Student: The target is an acyl carrier protein from Methylobacterium: MTPPTSTSSRSDRGAVEAAARATFARLVETWGRPDLENPGPEDDVYERLDSFAVVELLLETESEIERTVGRYVPLANESILDSTKSPLRRFQGWIDYVAETVEHG

The starting binder is a nanobody: QVQLVESGGGLVQAGDSLRLSCAASGRTDEIKGWGWFRQAPGKERERVASIFVEFDIPDYADSVKGRFTISRDNAKRTLYLQMNTLKPEDTAVYYCAALVRYSNTYWGQGTQVTVSS

The two are predicted to dock like this:
Amino acid sequence: MTPPTSTSSRSDRGAVEAAARATFARLVETWGRPDLENPGPEDDVYERLDSFAVVELLLETESEIERTVGRYVPLANESILDSTKSPLRRFQGWIDYVAETVEHG
Amino acid sequence: QVQLVESGGGLVQAGDSLRLSCAASGRTDEIKGWGWFRQAPGKERERVASIFVEFDIPDYADSVKGRFTISRDNAKRTLYLQMNTLKPEDTAVYYCAALVRYSNTYWGQGTQVTVSS
């Protein structure tokens, strides 16, 4: 038997990842940025977003995550703005960052 | 509830400077992102400069880097855009925008900047 927390985290993680992906796709459309549509897992998003867009992504993702898991999890972190270490340097990195933050938050 | 009021626009010649101001009122402590956008006739609105407020990190569109500077005065609840070495291509209505939690975006009314040759 898997630990109940492990099973619950797995179920939540899938939903959290889907929410993060859906949020990004919706924002790309809102921003009118077809160059950011359907990003590959290794695509560098950090170079393509200004700070206003990053804040919008954080806030929209926080809102969708709150609806998904029933609690508020803050996503802002100085690392997001670090030109070398930002999870936005890889699209999958952003998805992983959100999921891991929710798991540990 | 945040209200934004821009000022400082006008008609100037190429090479001149202007400083735009954006006065914020209401729940201004909830602003997470704050920035300037512009829209030229027949074009889509574009980002000019913005600040990730929590970390006070500015960011600029390539077309204005080195010429424009964004800054804030927290005591006056005001965002500024210093525009140096203005070009006719900078002609646009400039808008102040603020992002608040739950993705509420507030916009000012806009201020016209016209740069003649």

Where do they meet?

Tutor: On a largely helical patch, where the target's hydrophobic F52, V55, L58, L59 and L81 lie among the acidic D50, E56, E60 and E62. All three CDRs and some framework residues take part. Numbering runs sequentially along each chain, with no antibody scheme, and both chains have an F52. Nothing here is measured: all structures and effects on binding are model predictions. Each step is compared with the parent sequence, the best design so far, and only a higher-ranking variant replaces it.

Student: What does Y102->E do in the binder's CDR3?

Tutor: It ranks lower. The tyrosine hydrogen-bonds to the target's E66, whereas glutamate only grazes its E60. Losing that bond and bringing negative charge to an acidic surface probably both hurt.

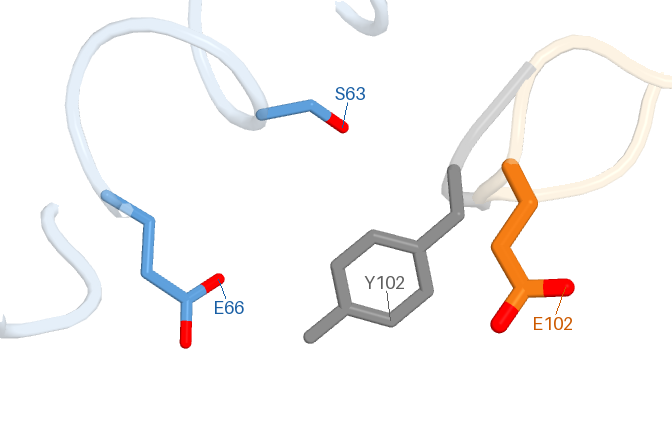
Y102->E near target S63 and E66, with the old side chain gray, the new one orange and target residues blue. Throughout, dashed lines are the polar contacts of just the one model drawn; the description keeps to bonds found in a majority of the models.

Student: And G33->N, in CDR1?

Tutor: The ranking hardly moves, so the parent sequence stays. Glycine scarcely reaches the target's F52 and V55; asparagine rests against both and hydrogen-bonds to the backbone of target S51. The cost of burying a polar amide may cancel that gain.

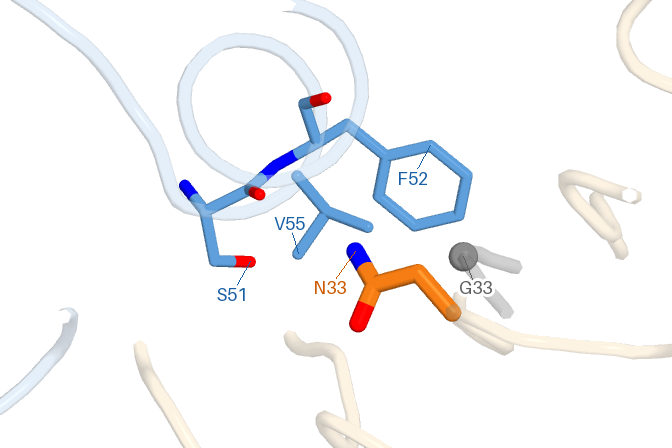
G33->N beside target S51, F52 and V55.

Student: What about L99->F + S103->P in CDR3?

Tutor: That ranks much lower. In the parent sequence, L99 lies against the target's F52, V55 and E56, and S103 hydrogen-bonds to its E60. The variant has no reliable pose to inspect. The ring might crowd the interface, or proline might distort the loop.

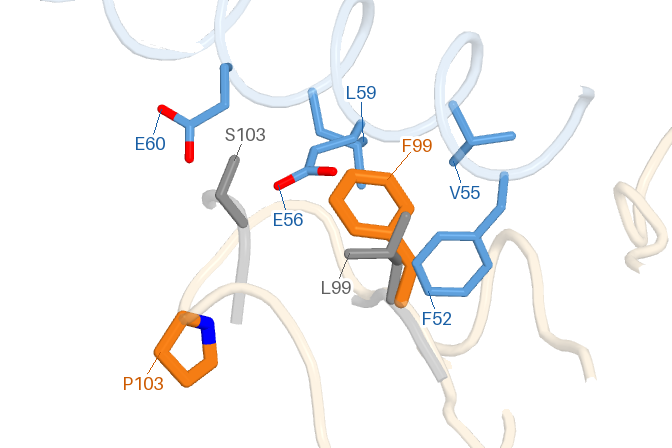
L99->F + S103->P laid onto the parent's pose, with target F52, V55, E56, L59 and E60.

Student: How does K32->A fare in CDR1?

Tutor: About level, and it is not kept. Alanine still contacts the target's L59, suggesting the long lysine is dispensable. Elsewhere, binder T105 gains a hydrogen bond to target E56, while binder S103 loses hold of target E60.

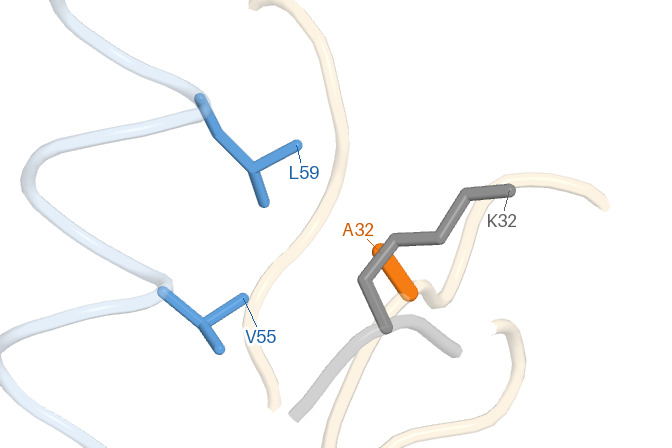
K32->A beside target V55 and L59.

Student: Suppose the step is S50->A + D59->E, in CDR2?

Tutor: The pair ranks lower. Binder S50 hydrogen-bonds to the target's S51 and F52 backbone; alanine keeps only the packing against F52. Binder E59 no longer sits by the like-charged target D50, but loses the aspartate's bond to the S51 backbone. The missing hydrogen bonds are a plausible cause, though neither substitution is isolated.

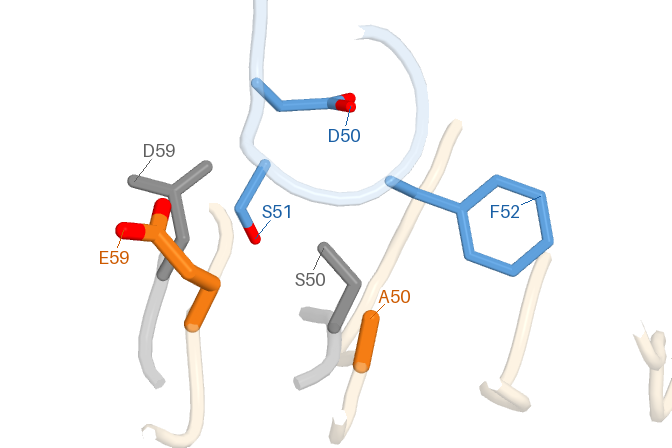
S50->A + D59->E with target D50, S51 and F52.

Student: Back in CDR3, what comes of R101->F?

Tutor: It ranks far lower. Arginine lies against the target's Y72, while phenylalanine settles on its L59, and the binder's F52 shifts away from target L58. A long, positive side chain may suit this acidic neighborhood better than a ring.

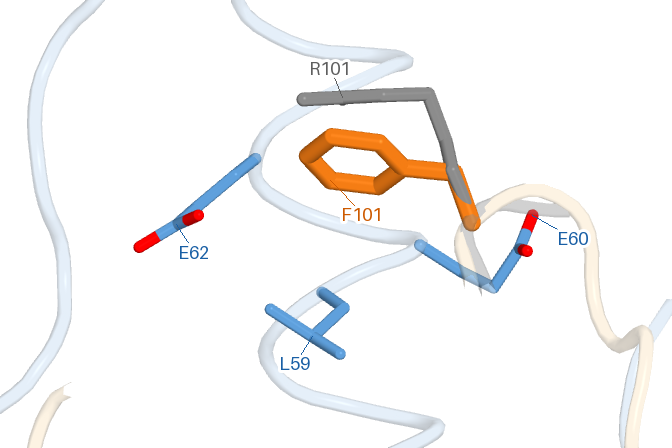
R101->F near target L59, E60 and E62, with the old binder laid onto the new pose.

Student: And S103->N?

Tutor: Essentially a tie, so serine stays. Both small polar residues touch the target's E60 and hydrogen-bond to it, apparently doing the same job.

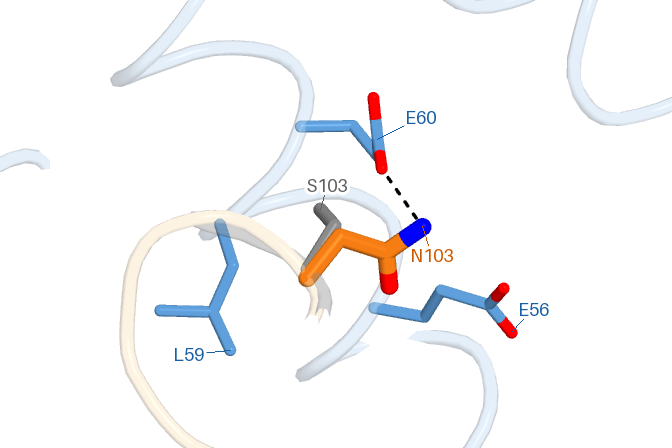
S103->N beside target E56, L59 and E60.

Student: What happens with R101->S?

Tutor: The design ranks much lower. The contact with target Y72 disappears, serine finds no lasting partner, and the binder's F52 again leaves target L58. Polarity without arginine's reach or charge seems insufficient.

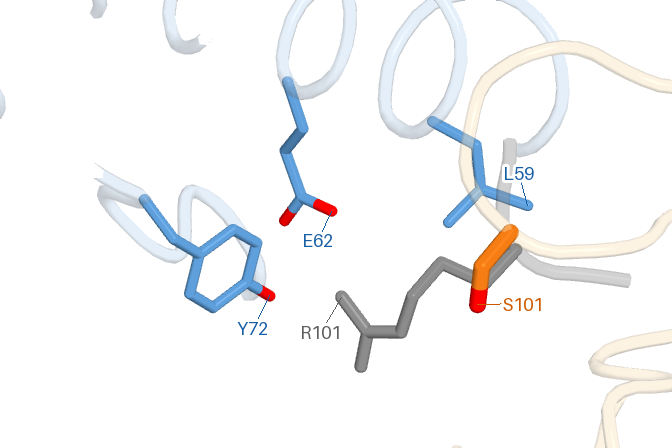
R101->S with target L59, E62 and Y72.

Student: How about F52->L + S103->I, spanning the binder's CDR2 and CDR3?

Tutor: Together they rank far lower. Phenylalanine spans the target's V55, L58 and L81, but leucine misses L58. Isoleucine gives up serine's hydrogen bond and puts a nonpolar group against the target's E56 and E60. Either change could be costly.

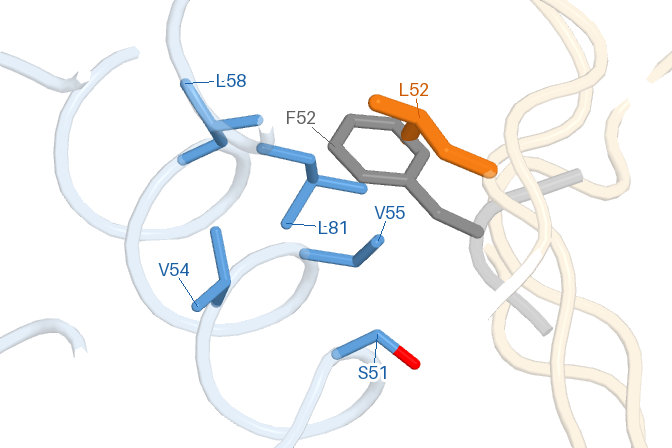
The F52->L part of this step, with target S51, V54, V55, L58 and L81.

Student: And F52->L alone?

Tutor: It ranks lower, though less severely than the pair. The same contact with target L58 goes, so the larger ring probably fills this hydrophobic patch better. The comparison suggests that S103->I adds its own penalty in the pair.

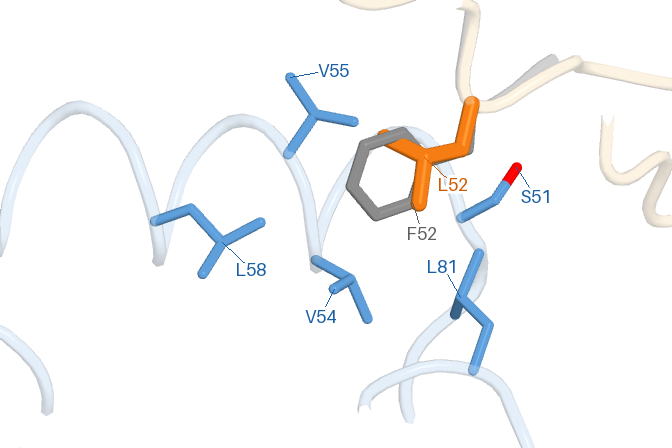
F52->L among target S51, V54, V55, L58 and L81.

Student: What does A98->F + L99->E do in CDR3?

Tutor: It ranks much lower. Originally A98 just brushes the target's F52, while L99 covers its F52, V55 and E56. The variant cannot be placed with confidence. A carboxylate may be unwelcome between hydrophobic and acidic residues, and a ring at 98 may not fit.

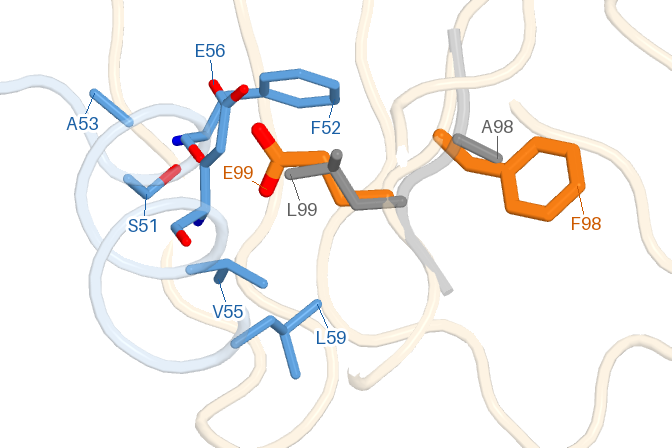
A98->F + L99->E laid onto the parent's pose, near target F52, V55, E56 and L59.

Student: And W34->F + G35->L in CDR1?

Tutor: This variant ranks far lower. Both original residues only skim the target's F52, and no dependable pose emerges afterward, so contacts don't explain the drop. Replacing glycine with something bulky might disturb the nanobody's own packing.

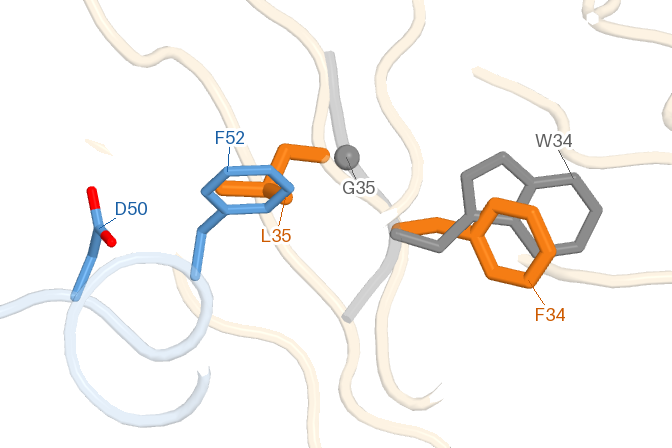
W34->F + G35->L laid onto the parent's pose, with target D50 and F52.

Student: Where does R101->V land?

Tutor: Lower than the parent sequence. Valine loses the target's Y72 and hardly reaches its E60 and S63. Binder S103 also loses its hydrogen bond, and binder E54 comes near the like-charged target E62. Aromatic, small polar and branched replacements all fall short, which points to arginine's combination of length and charge.

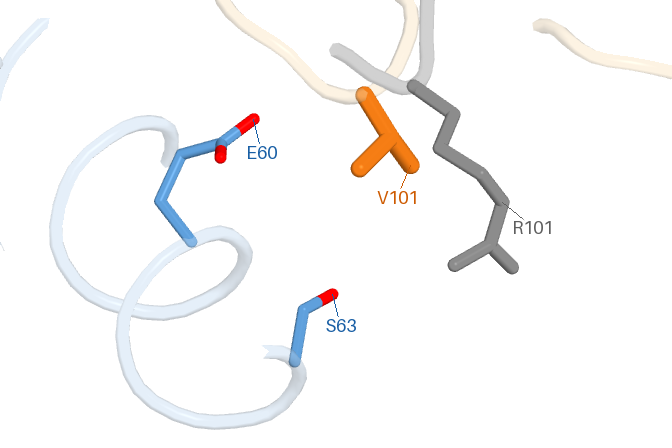
R101->V near target E60 and S63, with the old binder laid onto the new pose.

Student: What about G33->I?

Tutor: It ranks higher and becomes the parent sequence. Where glycine makes only glancing contact, isoleucine nestles against the target's S51, F52 and V55. Asparagine reaches the same residues without benefit, so the gain probably comes from filling the space with a nonpolar side chain.

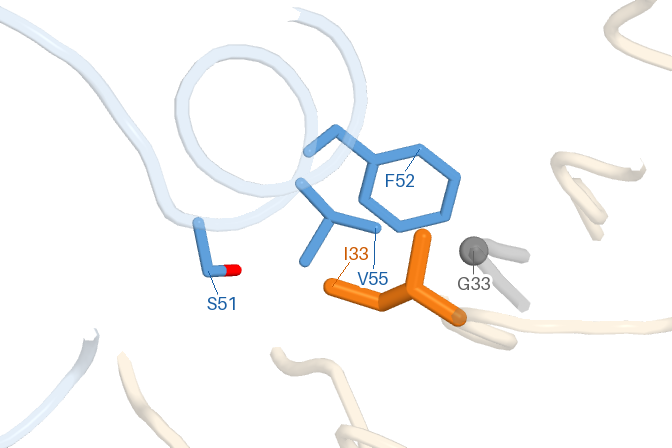
G33->I beside target S51, F52 and V55.

Student: On that background, how does K32->A + W34->I do?

Tutor: The pair ranks higher, and both are carried forward. Position 32 loosens its contact with target L59, and position 34 stays marginal to target F52, which explains little. CDR3 shifts, however: R101 and Y102 meet the target's L59, and Y102 hydrogen-bonds to its E62, while S103 lets go of its E60. The benefit may be indirect. K32->A alone makes little difference on the earlier parent, but W34->I is not isolated, so the credit stays with the pair.

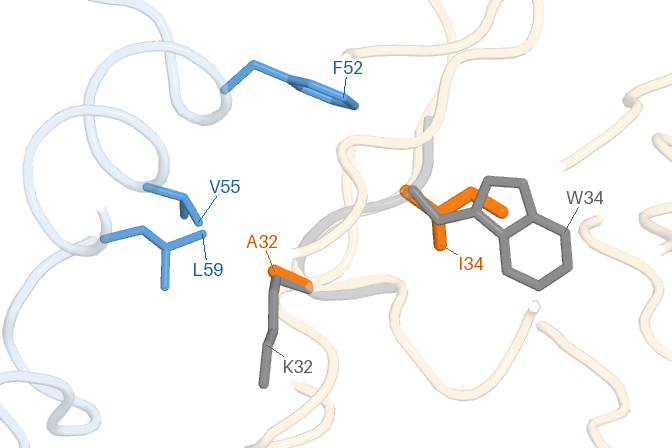
K32->A + W34->I with target F52, V55 and L59.

Student: And T105->Y in CDR3?

Tutor: That ranks higher and is kept. Threonine touches the target's F52; tyrosine does too, while also lying against its E56 and hydrogen-bonding to it. A ring tipped with a hydroxyl seems suited to this boundary between nonpolar and acidic surface. Binder R101 also gains a salt bridge to target E62, and binder Y102 trades its contacts with target L59 and E62 for a backbone hydrogen bond to E60.

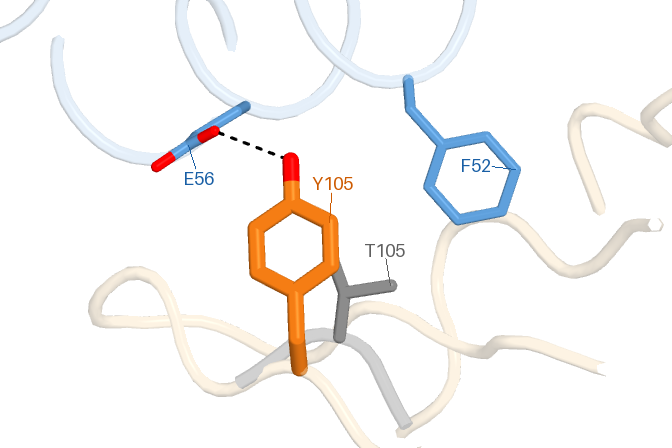
T105->Y beside target F52 and E56.

Student: Which design comes out best overall?

Tutor: The one carrying K32->A + G33->I + W34->I + T105->Y: QVQLVESGGGLVQAGDSLRLSCAASGRTDEIAIIGWFRQAPGKERERVASIFVEFDIPDYADSVKGRFTISRDNAKRTLYLQMNTLKPEDTAVYYCAALVRYSNYYWGQGTQVTVSS

It ranks far higher than the start, and its interface is predicted with confidence.

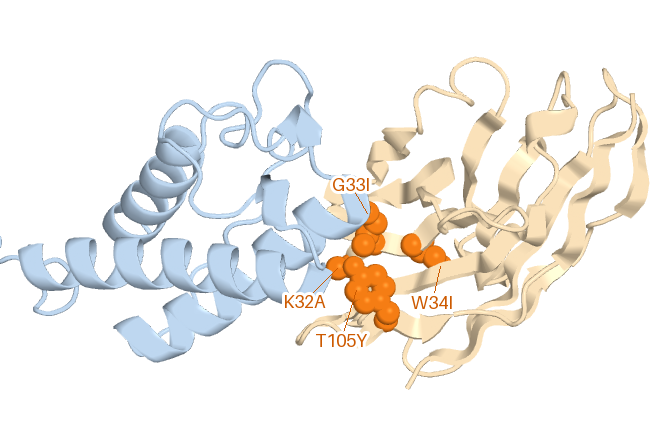
The final complex, with the target pale blue, the binder pale orange and side chains that differ from the start as orange spheres.

Student: So what does this target want from a binder?

Tutor: The predictions favor nonpolar cover around the target's F52 and V55, supplied by the binder's I33, F37, A97 and L99, with an aromatic ring at binder position 52 reaching target L58 and L81. Around that core they favor polar partners: binder S50 for target S51, R101 for E62 and Y72, Y105 for E56, and a small hydrogen-bonding residue at 103 near E60. Alanine at 32 and isoleucine at 34 are favored together.

They disfavor replacing the binder's R101, shrinking its F52 to leucine, or putting glutamate at 102. With less certainty, because the substitutions come in pairs, they also discourage bulk at 35 or 98, a ring or negative charge at 99, proline or isoleucine at 103, and giving up the hydrogen bonds at 50 and 59.